# Mutating a minibinder against a DUF7793 protein

The starting design was a 68-residue minibinder, modelled with its first helix and first strand against a DUF7793 domain-containing protein from Bacteroidota.

Target: MSHTIIFPNAKFWVDDEEEVLYCKFKNCKSYRKLEVPRVMEYIDVILEVTNKTPMPFIIDLRNTKGRFEHKAAKLFATHPDLHKIKQFEAFVINNIGMKLLILTYKRLYDPYTPFKIFSSQTAALEYCLKTQIKLYAIN

Starting binder: MDEEELSLDSALDRLVRLIRRIMRRYADDDADFEIEFEVEDGNTLVIYISFKDKNNEVRTIKFRLRAQ

The two are predicted to dock like this:
Amino acid sequence: MSHTIIFPNAKFWVDDEEEVLYCKFKNCKSYRKLEVPRVMEYIDVILEVTNKTPMPFIIDLRNTKGRFEHKAAKLFATHPDLHKIKQFEAFVINNIGMKLLILTYKRLYDPYTPFKIFSSQTAALEYCLKTQIKLYAIN
Amino acid sequence: MDEEELSLDSALDRLVRLIRRIMRRYADDDADFEIEFEVEDGNTLVIYISFKDKNNEVRTIKFRLRAQ
Repeated sequence: MSHTIIFPNAKFWVDDEEEVLYCKFKNCKSYRKLEVPRVMEYIDVILEVTNKTPMPFIIDLRNTKGRFEHKAAKLFATHPDLHKIKQFEAFVINNIGMKLLILTYKRLYDPYTPFKIFSSQTAALEYCLKTQIKLYAIN
Repeated sequence: MDEEELSLDSALDRLVRLIRRIMRRYADDDADFEIEFEVEDGNTLVIYISFKDKNNEVRTIKFRLRAQ
């Protein structure tokens, strides 16, 4: 059974049929950056809704300015329990500045997790599903 | 890869290398070390790096990388 956990600035849920985690961030207001305590809460929720099951992550950043600290980014990128379950990161964006931020983040903190950048959630999901089929065929 | 992607890739590599040099020198030894990231105007990545120098004074460096 899928369930959704909602914070004021983030929503996390899993599609049980396809085993894909959706992370939707919505933070268009100028205010304090993403910090470690909030990231710890998000990680706990992600581990709960995924039941620590490896799956693709669709990360929707279209409604946020992407403000965050080094320690928060490092925690997201290197947390051992997340590292075990992040098969692929599909980022969804609607501006080139966020592309620069994602590319910088990936090079600095997590150069290992495969990722791709999309302009729509539909395209991101289609790619995740295609990738999952390919993995099953190999195994 | 077109010329714009190659130029962007090169600029990102240089930026990341510089950030890593600063992190290696200051981040492990300075509990107050900070890097903050933000996007301005939908087209500019802004990076702030704060650290203490050898005189125990806080320094802040700002980088801007604007996409076309």

The binder's helix laid L8, L12, V16 and I19 along target L100, L103, R107 and L108, while D9 and D13 formed salt bridges with R107. Its strand ran beside a target strand, with binder I35, F37 and V39 making backbone hydrogen bonds to H70, F68 and K65, respectively.

All structures and binding effects here were computed, and none was measured. Each variant was compared with its parent, the best design up to that point.

## F to Y at position 33

Predicted affinity was lower. In a binder loop, F33 had packed against target H70, which the tyrosine only grazed. The added hydroxyl may have made the ring harder to seat.

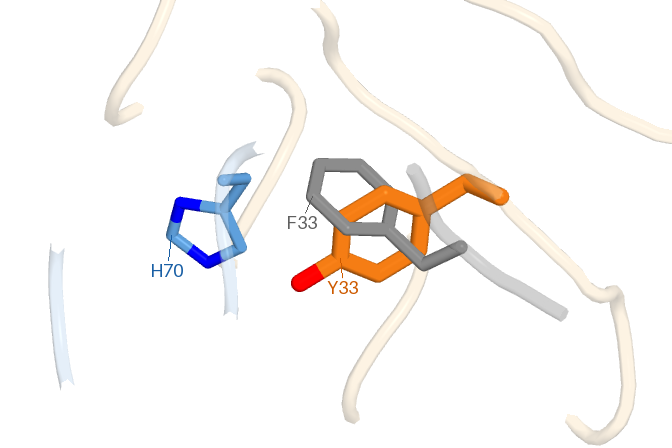
F to Y at position 33 beside target H70, with the old side chain gray, the new one orange and the target blue. Each close-up shows one of several predicted models, with close polar atoms joined by dashes; some don't hold up in repeat predictions, and the text doesn't count them.

## D to T at position 13, L to V at position 65

The calculation disfavored this pair. On the binder's helix, T13 replaced the salt bridge to target R107 with a hydrogen bond. In the third strand, the smaller V65 still packed on target L100. Either mutation could have been responsible.

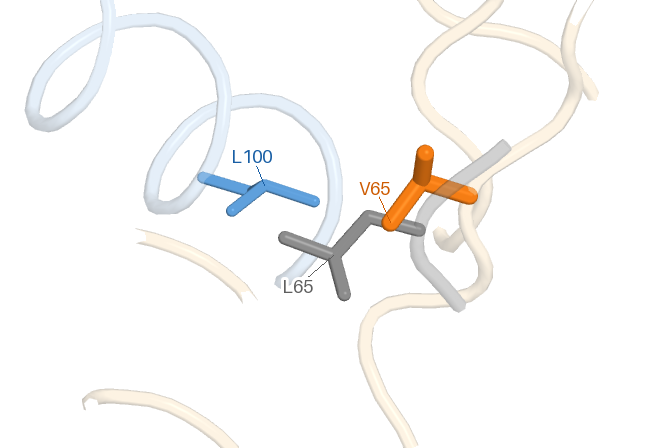
L to V at position 65, with target L100.

## M to L at position 23, F to Y at position 33, I to L at position 35

Together, these were expected to hurt. Binder L23 lost methionine's contact with target H70, and I19 came off target L108. Y33 packed and hydrogen-bonded with H70, and L35 kept its strand pairing, but that apparently did not compensate.

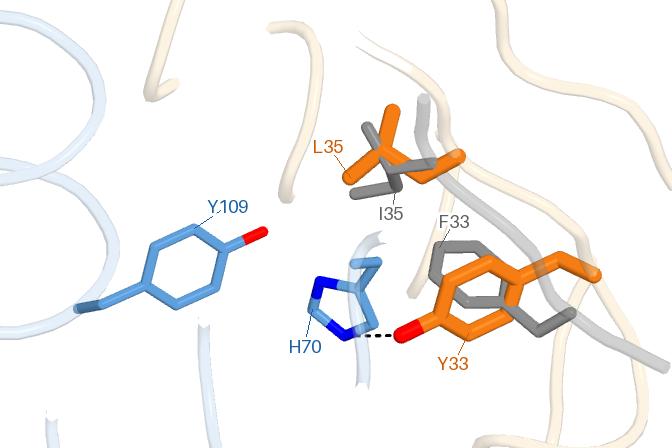
I to L at position 35 and F to Y at position 33, with target H70 and Y109.

## I to F at position 35, F to L at position 37

Predicted affinity was much lower. Binder F35 reached target L108 and Y109, previously covered by F37, while L37 packed on F68, L101 and T104 without the backbone bond to F68. Moving the ring along the strand may have disturbed the pairing.

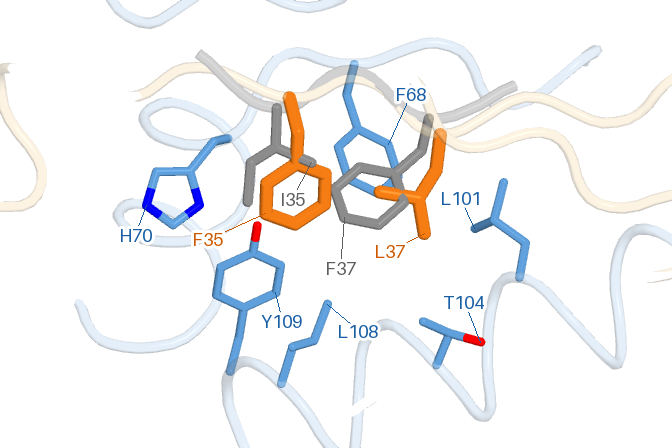
F to L at position 37 and I to F at position 35, with target F68, H70, L101, T104, L108 and Y109.

## D to R at position 13, E to A at position 36

These mutations were predicted to be harmless. Binder R13 packed on target R107, though now facing a like charge. A36 gave up a salt bridge to target K33 but also removed a negative charge near E69. Gains and losses may have cancelled.

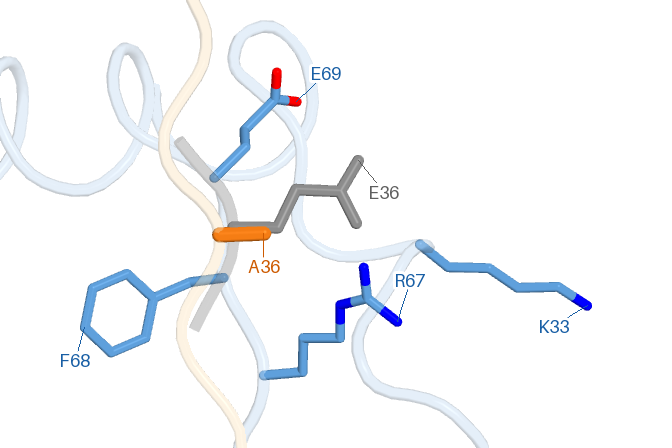
E to A at position 36, with target K33, R67, F68 and E69.

## E to T at position 34, I to L at position 35, F to M at position 63

Predicted affinity hardly moved. Binder T34 removed a like charge near target E69 without making a steady contact, and L35 held H70 as isoleucine had. Position 63 stayed off the interface.

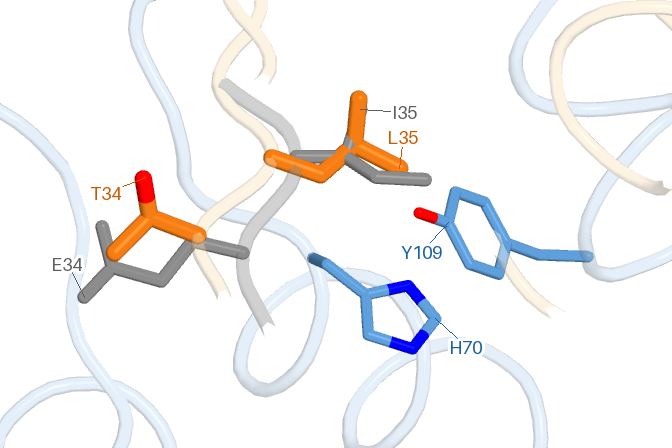
I to L at position 35 and E to T at position 34, with target H70 and Y109.

## N to R at position 43

The calculation was indifferent. Binder N43, in a loop, had brushed target I96, G97 and L100. Arginine packed on I96, while binder D9 lost its backbone hydrogen bond to R107.

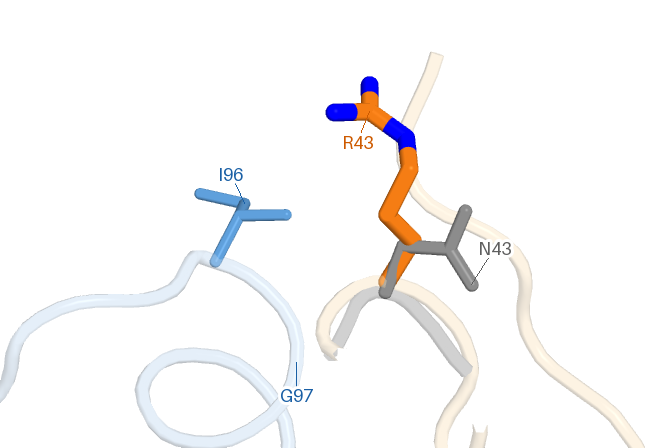
N to R at position 43, with target I96 and G97.

## D to V at position 9, F to D at position 33, E to D at position 38

By the model, this variant was far less likely to bind. Binder V9 could not form a salt bridge with target R107, and the shorter D38 lost the one with R67. D33 traded ring packing on H70 for a backbone hydrogen bond. The losses probably added up.

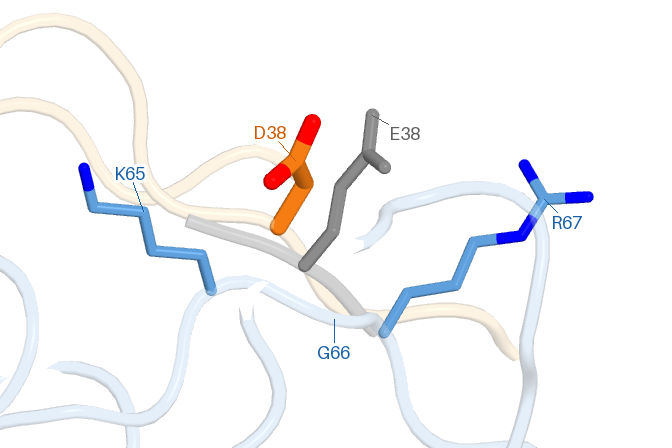
E to D at position 38, with target K65, G66 and R67.

## V to E at position 39, A to T at position 67

The pair was predicted to be harmful. Binder V39 had packed on target G97, M98 and L101, a nonpolar patch that probably suited a charge poorly. The pose shifted, leaving E39 barely against N95 and I96 and breaking the backbone bond between binder I35 and H70. Binder T67 still packed on I96.

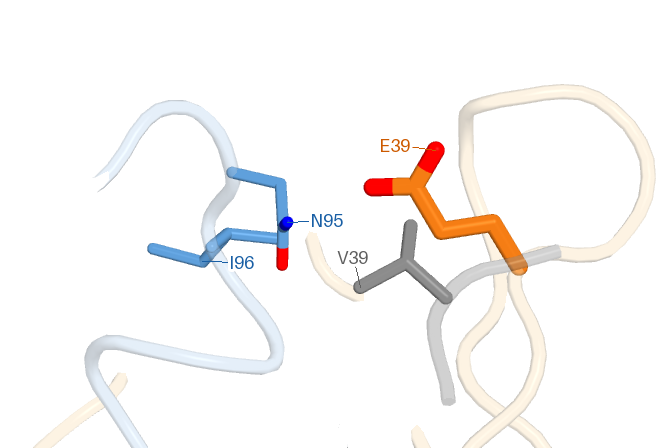
V to E at position 39, with target N95 and I96 and the old binder overlaid on the new pose.

## E to T at position 34, F to I at position 37

Predicted affinity was higher, and this variant became the parent. The binder's strand slid by two residues: I37 paired with target G66, I35 with F68, and F33 with H70. I37 packed on G97, L100 and L101, while T34 removed the like charge near E69.

On the helix, binder L8 gained target K99 and L103, although D9 lost its bonds to R107. The new register plausibly fitted the hydrophobic surface better, but neither mutation was tested alone.

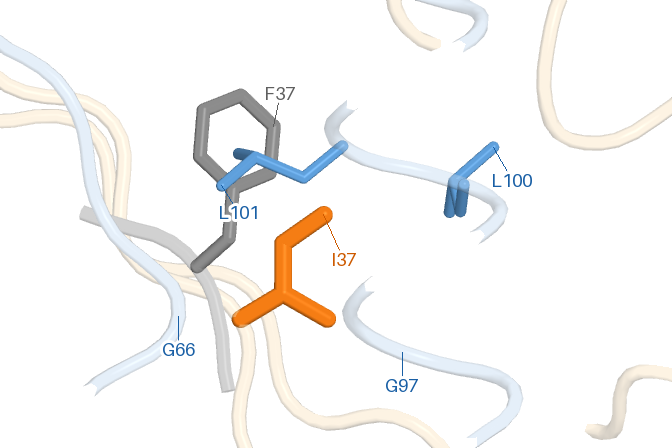
F to I at position 37, with target G66, G97, L100 and L101 and the old binder overlaid on the new pose.

## F to Y at position 33, with T34 and I37 present

The calculation strongly disfavored this mutation. Binder F33 had both packed on target H70 and paired with its backbone, whereas tyrosine hardly reached it. The pose shifted and binder L8 left K99 and L103, suggesting that phenylalanine helped hold the new arrangement.

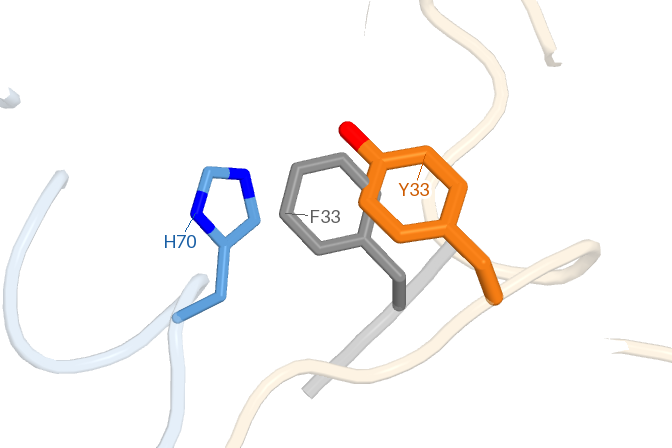
F to Y at position 33, with target H70 and the old binder overlaid on the new pose.

## L to T at position 18, A to G at position 31

These were expected neither to help nor to hurt. Binder position 18 had no steady target contact, and loop position 31 only skimmed H70 and K71 with either residue.

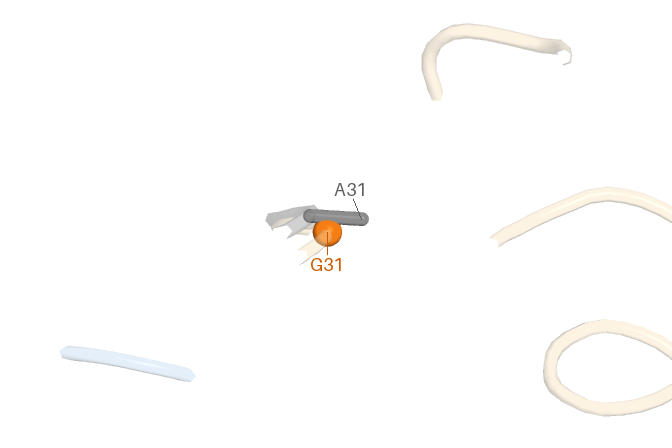
A to G at position 31, with no target residue near enough to draw.

## I to L at position 35

This mutation was predicted to be helpful and was carried forward. Binder L35 kept the backbone bond to target F68 and the packing on F68 and L101, and added T104. Leucine branches farther from the backbone, which may have suited the site it occupied in the shifted register.

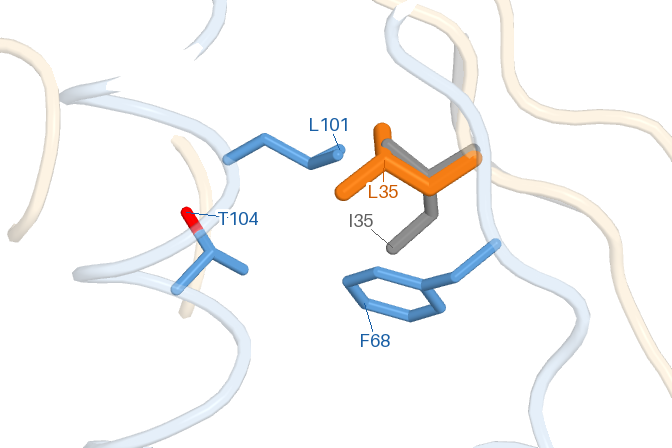
I to L at position 35, with target F68, L101 and T104.

## L to V at position 12, V to N at position 39, A to I at position 67

The calculation favored this set, making it the next parent. Binder V39 had only packed on target N95, whereas N39 also hydrogen-bonded to it and to the G97 backbone. V12 lost T104 but kept L100, L103 and R107, and I67 remained marginal beside I96. The new hydrogen bonds were a plausible cause, though no variant isolated them.

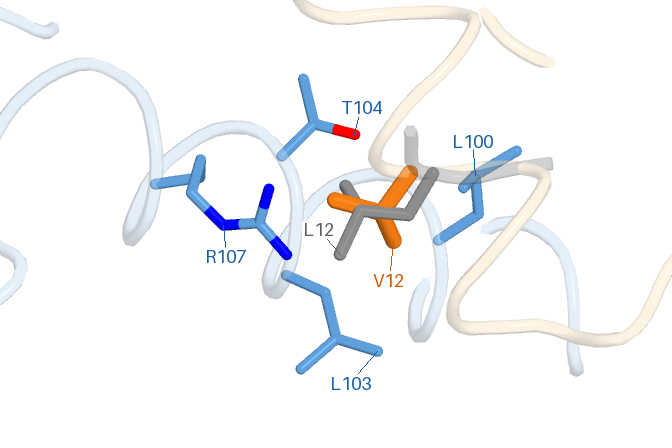
L to V at position 12, with target L100, L103, T104 and R107.

## R to F at position 20, A to L at position 31, L to Q at position 45

Predicted affinity fell sharply, and the model could not place the binder reliably. Binder R20 and A31 had been peripheral, but L45, in the second strand, had packed on target I96, G97 and L100. A polar glutamine there was the likeliest culprit, though the contacts could not confirm it.

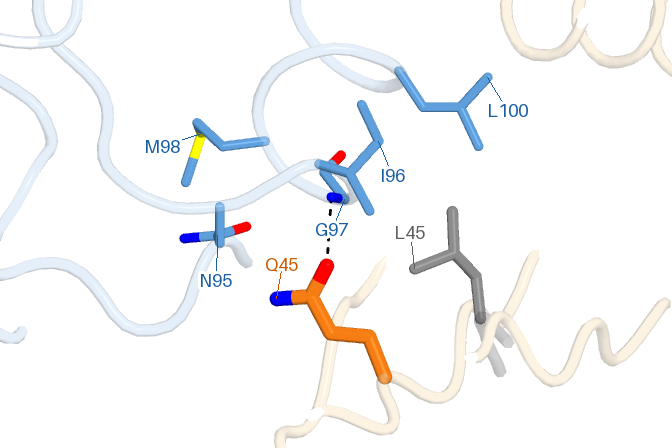
L to Q at position 45, with target N95, I96, G97, M98 and L100.

## A to I at position 11, L to I at position 35, I to N at position 67

This variant was less likely to bind, by the model. Binder I11 gained packing on target L100, but V12 and L15 lost theirs. I35 gave up T104, consistent with the earlier preference for leucine, and N67 made no steady contact.

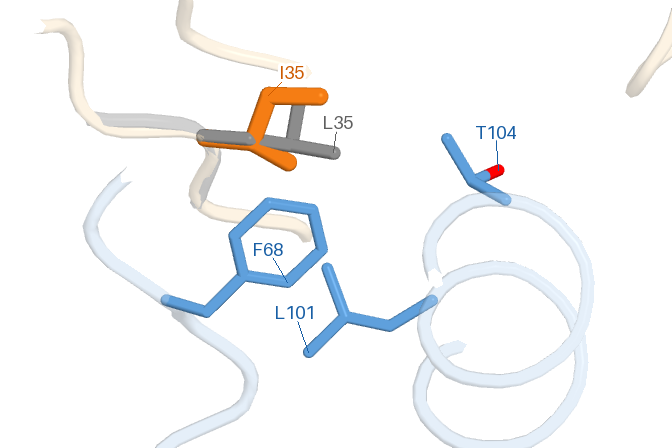
L to I at position 35, with target F68, L101 and T104.

## N to R at position 43, with N39 present

Predicted affinity was essentially unchanged. Binder N43 had barely met target I96, and arginine found no lasting contact, so the parent stayed.

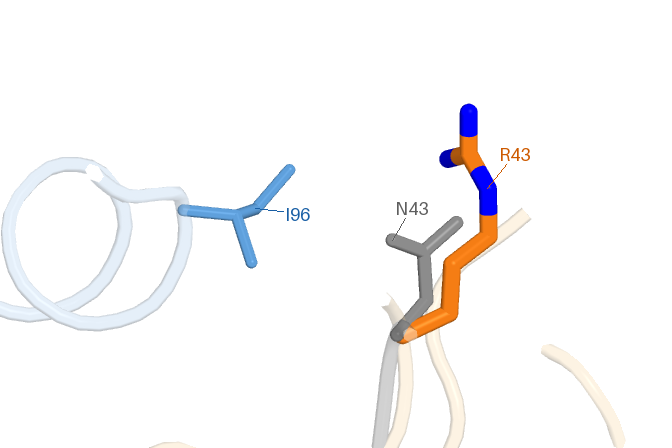
N to R at position 43, with target I96.

## What this target wants from a binder

The best design carried V12, T34, L35, I37, N39 and I67. Its modelled interface was confident, and its predicted affinity was much higher than the starting design's.

Final binder: MDEEELSLDSAVDRLVRLIRRIMRRYADDDADFTLEIENEDGNTLVIYISFKDKNNEVRTIKFRLRIQ

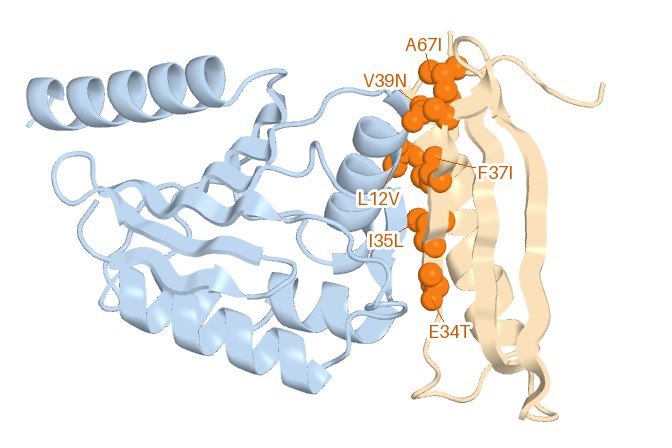
The final complex, with the target pale blue, the binder pale orange and the mutated side chains as orange spheres.

The predictions favored a binder strand pairing with target H70, F68 and G66 through positions 33, 35 and 37. The preferred side chains were phenylalanine at 33, leucine at 35, and a branched aliphatic residue at 37 against L100 and L101. In that register, a neutral amide at 39 could hydrogen-bond to target N95 and G97.

The best models also covered the target helix from I96 to L108 with nonpolar binder residues L8, V12, L15, V16, I19 and L45. Salt bridges joined binder D13, D32 and E36 to target R107, K33 and R67, respectively, though none was shown to be essential. Positions 18, 43 and 63 tolerated the substitutions tried.

The clearest thing to avoid, by the calculation, was tyrosine at 33. Phenylalanine at 35, glutamate at 39 and glutamine at 45 were also suspect, but each appeared only alongside other mutations.